The target is a cupin domain protein from Mycobacteroides abscessus.

Target sequence: MLDSDATGGAVSVLSVYLPQGANGAAPHLHTRSTELFYVVSGRLEILAGDRIEILEQGDTLLVPRLTPHAFGATGDSDVNVLTVLSPGVQRFDYFRLLDRIVHQQADISELQAAQETYDNHFVESEVWAHGRGLSALDAR

Starting nanobody, numbered sequentially along the chain: QVQLVESGGGLVQPGGRLRLSCAASGFTYPVYLMQWYRQSPGTERELVAAILLSNGKTDYGDSVKGRFTISRDNAKTTVYLEMNSLKPEDTATYYCSASDNKGKYWGRGTQVTVSS

Predicted structure:
């Protein structure tokens, strides 16, 4: 896995494992970066724009900048997915912040403050909330 | 019912200026992103400019950066495109789009023609 400063800002590369049914990223968009998703194993449920797609092992999906997206494991499979942002951002620090928030070791307000720093701008998506069975409160 | 109405298009000489407007109405949910796209016959629709309504952050297509400026009046849900130093290759139908939690909506477009 490679972060932005390891590639001179050219890309960030991250591998993500999600157990069956687990949510990954909530709906958001990047203003500067395109993001590529490649499914290493299992099945990925992914919002891109206003549609949800299921990606199988070996599938790819390119999400252009300014396009809302979100992802998670399907209800019947784990998933390993490789994500590539180009240009890169400091994604490891961002995911550490998310992990701290999930474990109540940081406040959600830090996430709002971090949106510009990590070019990760949260949006709402009724398509994603409905597709994942989330309430409006849980869809964040 | 959601409506996006573009205006301000027309015929202009190279080096000229135009100001496009897009009036949005009928949205039940907050709009988080508004954009301008353009399309010439036989080409794919391309991003011209975008404004993220939560914080006012703007972005531009490479071919128009430095010449075009997107701005907004959120009280009326209206966005503008100031187009300066126009070139013949800017000739296209210009479309406004807006995104809310249900999806992306499009206007009917306004024609911009740059010709001597």
């Amino acid at each position: 896995m490679l972060d932005s400063d390891a590639t001179g800002g050219a890309v960030s590369v991250l591998s993500v494992y999600l157990p069956q049914g687990a949510n990954g990223a909530a709906p958001h968009l990047h203003t500067r970066s395109t993001e590529l998703f490649y499914v290493v194993s299992g099945r990925l449920e992914i919002l891109a724009g206003d549609r949800i797609e299921i990606l199988e092992q070996g599938d790819t999906l390119l999400v252009p900048r300014l396009t809302p997206h979100a992802f998670g494991a399907t209800g019947d499979s784990d998933v390993n997915v490789l994500t590539v942002l180009s240009p890169g951002v400091q994604r490891f620090d961002y995911f550490r912040l998310l992990d701290r928030i999930v474990h109540q070791q940081a406040d959600i307000s830090e996430l709002q403050a971090a949106q510009e720093t990590y070019d990760n701008h949260f949006v709402e998506s009724e398509v994603w909330a409905h597709g994942r069975g989330l309430s409006a409160l849980d869809a964040r | 019912q959601v409506q996006l109405v573009e205006s301000g298009g027309g015929l202009v000489q190279p080096g000229g200026r135009l100001r496009l407007s897009c009036a949005a109405s009928g949205f039940t949910y907050p709009v988080y992103l508004m954009q301008w796209y353009r399309q010439s016959p036989g080409t794919e629709r391309e991003l011209v400019a975008a404004i993220l309504l939560s914080n006012g952050k703007t972005d531009y297509g490479d071919s128009v950066k430095g010449r075009f400026t997107i701005s907004r009046d959120n009280a009326k849900t209206t966005v503008y495109l100031e187009m300066n130093s126009l070139k013949p290759e800017d000739t296209a139908t210009y479309y406004c789009s807006a995104s809310d939690n249900k999806g992306k909506y499009w206007g009917r477009g306004t024609q911009v023609t740059v010709s001597s």

All structures and effects here come from comparing computed predictions, and none is measured.

The predicted effect of the binder mutation Asn101→Ser, judged against the starting design, is an improvement. This CDR3 residue keeps its backbone hydrogen bond with target Glu126 and its packing on Glu124, and now also touches Ser125. Binder Lys57 gains packing on target Glu116, while Lys102 loses its salt bridge to Glu126. A smaller polar side chain may fit this target segment more easily. The mutant becomes the reference.

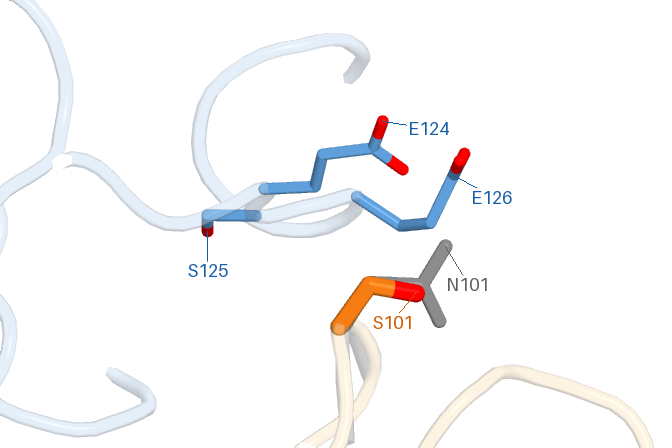
Asn101→Ser by target Glu124, Ser125 and Glu126, with the old side chain gray, the new one orange and target residues blue. Each close-up shows one of several predicted models, with close polar atoms joined by dashes; some don't hold up in repeat predictions, and the text doesn't count them.

Lys57→Val is predicted to bind more weakly than the reference. The CDR2 lysine packs on target Thr31 and Glu116 and forms a salt bridge with the latter. Valine keeps only the Glu116 packing, and binder Leu33 and Tyr60 lose their contacts too. The salt bridge seems worth the cost of a positive charge near target Arg32.

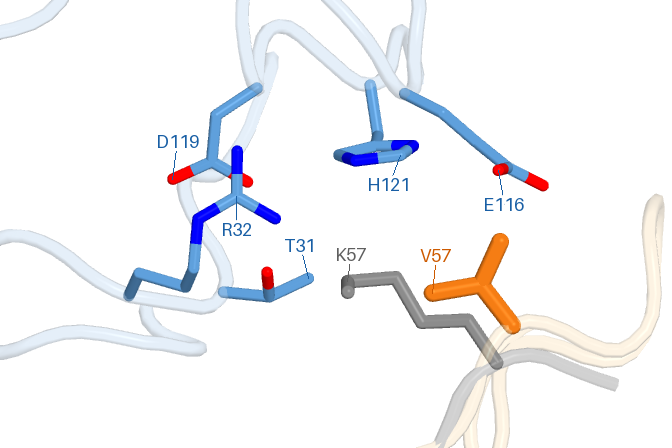
Lys57→Val with target Thr31, Arg32, Glu116, Asp119 and His121.

Tyr32→Lys is a large predicted loss for binding. The CDR1 tyrosine rests on target Leu29 and Val123, whereas the mutant has no reliable pose. A flexible, charged chain is probably a poor cover for these nonpolar residues.

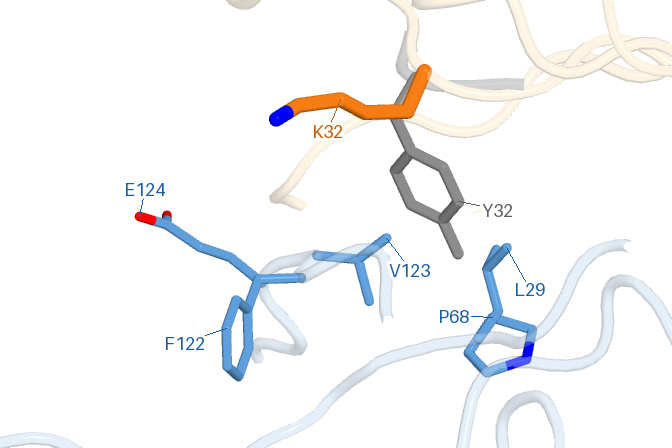
Tyr32→Lys with target Leu29, Pro68, Phe122, Val123 and Glu124.

If Asp59→Asn and Ser101→Thr are made together, the binder is expected to bind far worse. In the reference, Asp59 in CDR2 forms a salt bridge with target Arg65, and Ser101 lies along target Glu124 to Glu126. The mutant cannot be placed with confidence, and the effects of removing the charge and adding a branch cannot be separated.

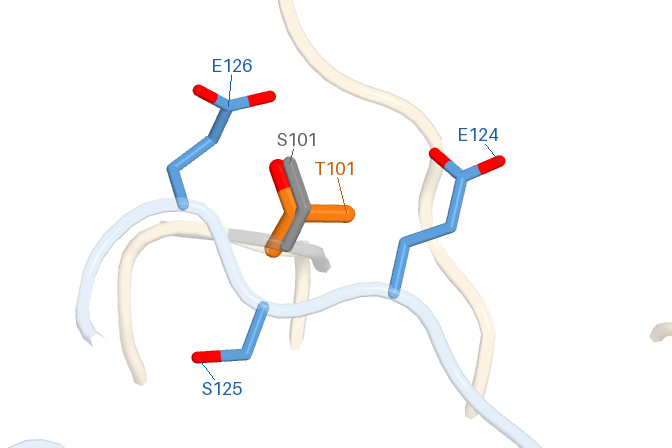
Ser101→Thr with target Glu124, Ser125 and Glu126.

The computed effect of Asp59→Gly with Ser101→Leu is a large reduction in binding. Glycine cannot pair with target Arg65, and leucine brings nonpolar bulk to an acidic stretch. No dependable pose emerges, and either mutation could be responsible.

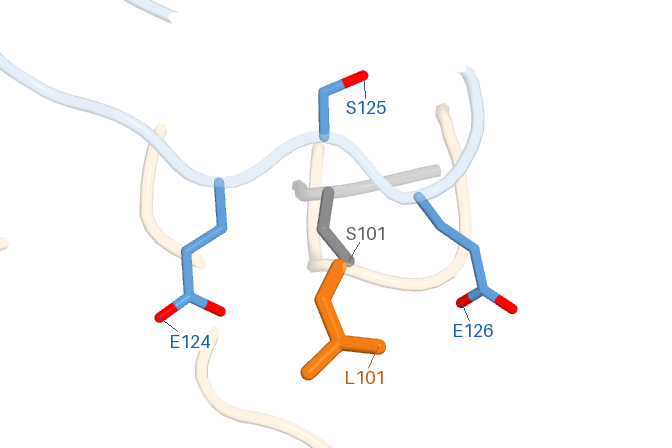
Ser101→Leu with target Glu124, Ser125 and Glu126.

Tyr32→Val is far weaker than the reference in the prediction, with no settled binding position. Valine is nonpolar but short, so covering target Leu29 and Val123 appears to take the ring's reach and breadth as well.

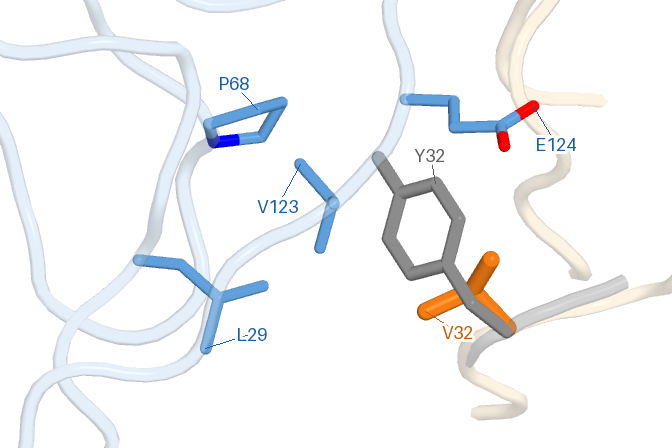
Tyr32→Val, laid onto the reference pose, with target Leu29, Pro68, Val123 and Glu124.

Tyr29→Arg with Asp59→Ser is a predicted gain for binding. In CDR1, arginine keeps the tyrosine's packing on target Glu126 and adds a salt bridge. Ser59 trades the salt bridge with target Arg65 for hydrogen bonds to that residue and the Thr31 backbone. Binder Ser101 gains a hydrogen bond to Glu126, while Tyr32 leaves target Leu29. Neither mutation can take the credit alone, but a negative charge at 59 is evidently dispensable here. Both are carried into the new reference.

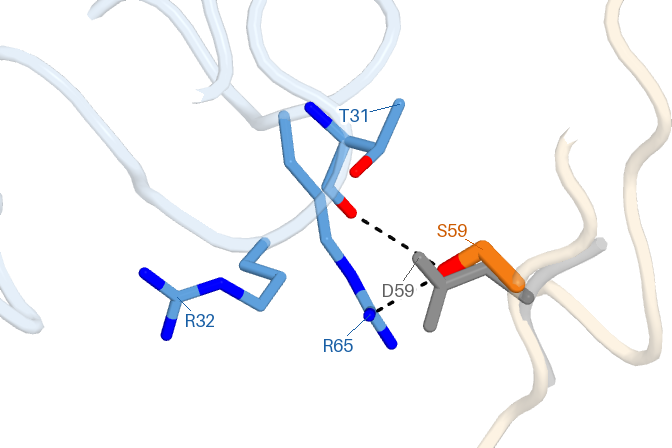
Asp59→Ser with target Thr31, Arg32 and Arg65.

With Ser101→Lys, the binder is expected to bind worse. Lysine keeps the packing and backbone bond, and replaces serine's additional hydrogen bond to target Glu126 with a salt bridge. Binder Arg29, however, loses both its packing and its salt bridge there, which suggests that the two positive side chains compete for one carboxylate.

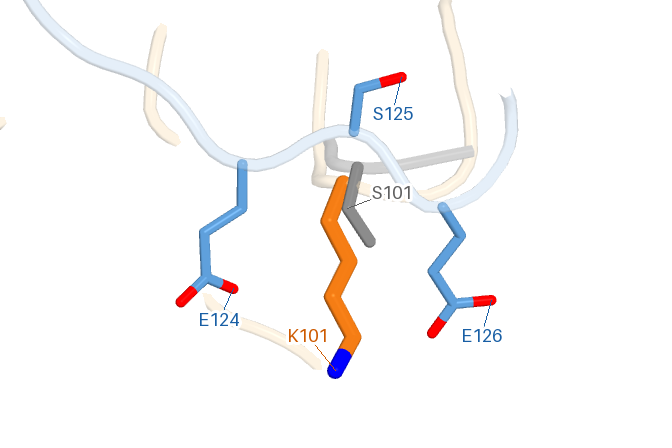
Ser101→Lys with target Glu124, Ser125 and Glu126.

The modelled effect of Gly103→Phe is a large drop in binding. The CDR3 glycine only grazes target Asp50, and phenylalanine finds no consistent partner. Binder Tyr32 gains packing on target Leu29 and Pro68, but Arg29 and Lys102 both let go of Glu126. The loop may need glycine's small size or backbone freedom to hold its position.

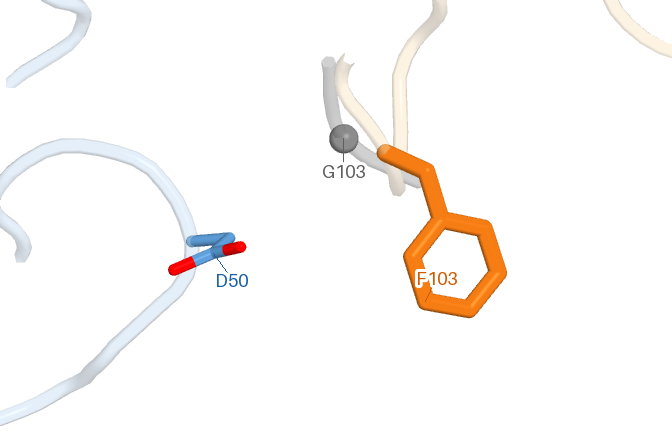
Gly103→Phe with target Asp50.

Against the reference, Tyr32→Arg is predicted to be much weaker. Tyrosine packs on target Val123, and arginine leaves the complex without a trustworthy pose. Together with the lysine and valine results, this suggests that neither length nor nonpolar character alone replaces the aromatic ring.

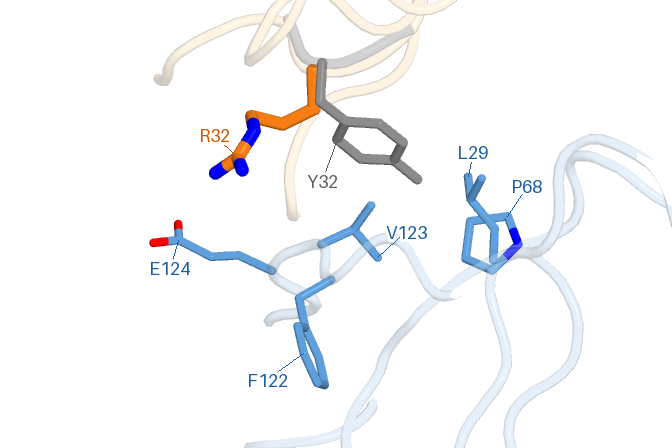
Tyr32→Arg with target Leu29, Pro68, Phe122, Val123 and Glu124.

Leu52→Gln is a large computed loss for binding. The CDR2 leucine sits against target Leu29 and His121, while the mutant's placement is uncertain. Glutamine is similar in size, so the likely problem is a polar amide on a surface that favors nonpolar packing.

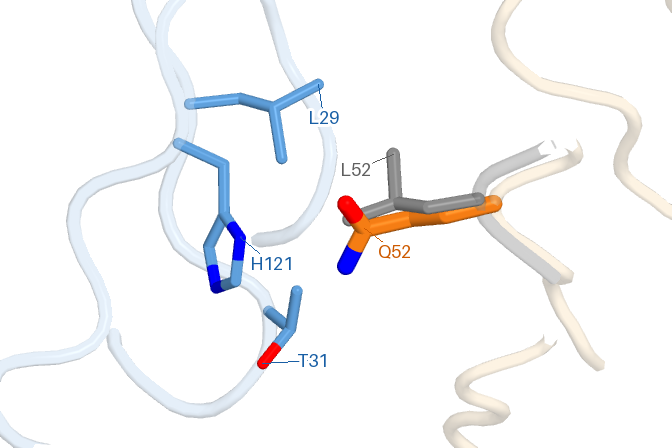
Leu52→Gln with target Leu29, Thr31 and His121.

If Gln35→Leu and Ser101→Ile are both made, predicted binding is worse. Leu35, in CDR1, packs on target Leu66, which glutamine merely brushes. Ile101 keeps the backbone bond and adds contact with target Ser125, but has no side-chain hydrogen bond to Glu126, and binder Arg29 stops packing there. The losses around Glu126 may outweigh the added packing, though neither mutation is tested alone.

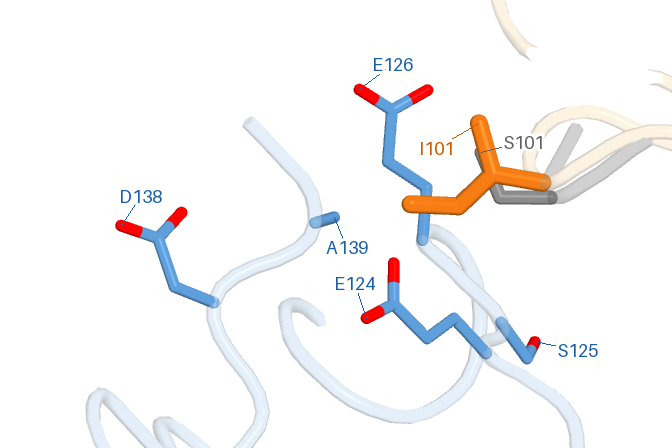
Ser101→Ile with target Glu124, Ser125, Glu126, Asp138 and Ala139.

The predicted effect of Leu33→Thr with Ser101→Gly is a large reduction, and no convincing pose is found. Threonine shortens and adds polarity to a CDR1 side chain that packs on target Leu66, while glycine removes the hydroxyl available to Glu126. Either or both could matter.

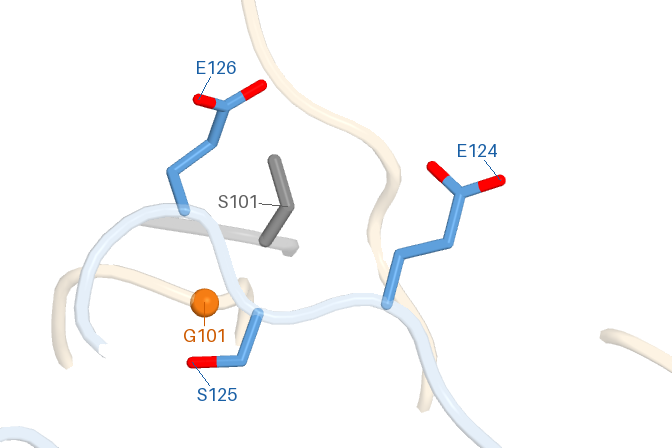
Ser101→Gly with target Glu124, Ser125 and Glu126.

Ser101→Asn, which restores the starting residue, is modelled as weaker than the reference. The backbone bond to target Glu126 survives, but the additional hydrogen bond goes. Packing shifts from Glu126 to Ser125, and binder Arg29 no longer packs on Glu126. As with lysine, a larger side chain seems to disturb the arrangement around this glutamate.

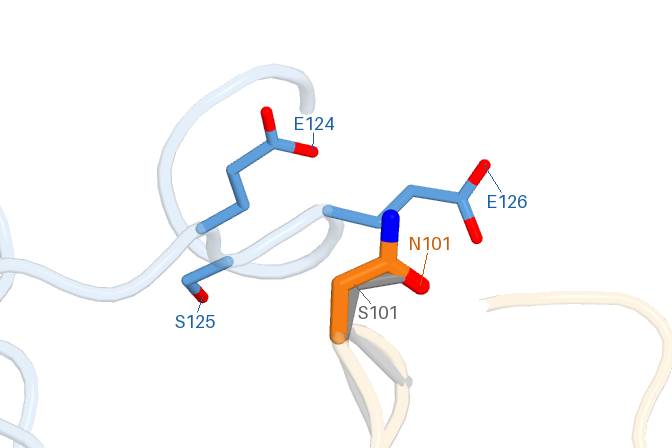
Ser101→Asn with target Glu124, Ser125 and Glu126.

Lys102→Arg is a computed gain for binding. The CDR3 lysine packs on target Glu126, whereas arginine makes only glancing contact with Asp50, Glu126 and Val127. Binder Ser59 also loses its hydrogen bond to target Arg65. The positive charge is retained near acidic residues, but the contacts do not explain the gain. The mutation is kept.

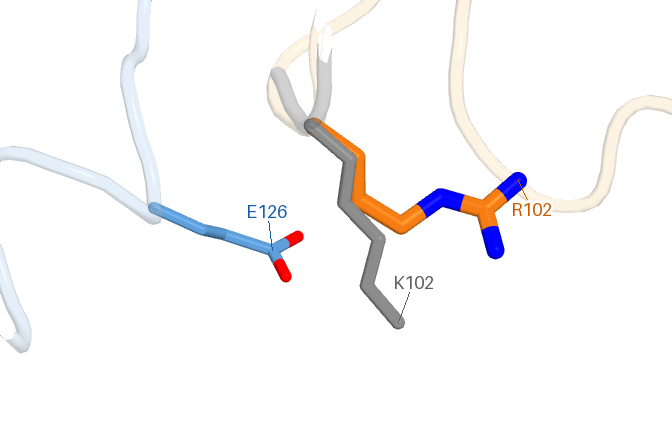
Lys102→Arg with target Glu126.

This last mutant is the best overall, carrying Tyr29→Arg, Asp59→Ser, Asn101→Ser and Lys102→Arg. It is predicted to bind far better than the starting design, with moderate confidence in the interface.

Final sequence: QVQLVESGGGLVQPGGRLRLSCAASGFTRPVYLMQWYRQSPGTERELVAAILLSNGKTSYGDSVKGRFTISRDNAKTTVYLEMNSLKPEDTATYYCSASDSRGKYWGRGTQVTVSS

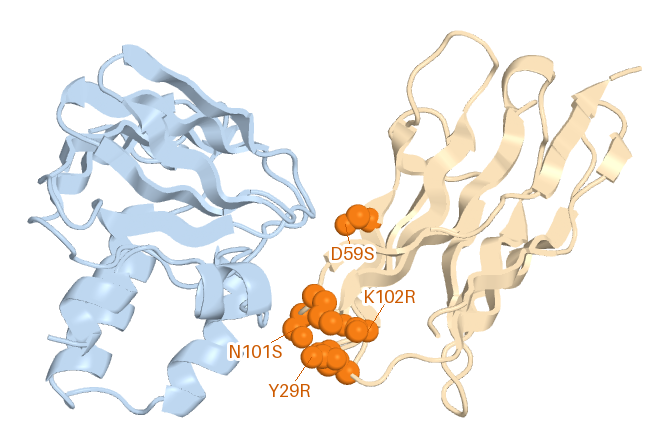
The final complex, with the target pale blue, the binder pale orange and side chains that differ from the start as orange spheres.

The predictions favor a binder that surrounds target Glu126 without crowding it: arginine at 29 for a salt bridge, and a small serine at 101 for backbone and side-chain hydrogen bonding. They also favor lysine at 57 opposite target Glu116, and arginine over lysine at 102. Serine is acceptable at 59, at least alongside Arg29, and the backbone of binder Tyr60 hydrogen-bonds to target Arg65.

For packing, the predictions favor an aromatic ring at 32 against target Val123 and leucine at 52 against target His121. Binder Leu33, Leu47 and Ala50 gather around target Leu66, though none is tested alone. Changes to avoid are charged or short side chains at 32, a polar one at 52, loss of the long positive chain at 57, larger residues at 101 and bulk in place of Gly103.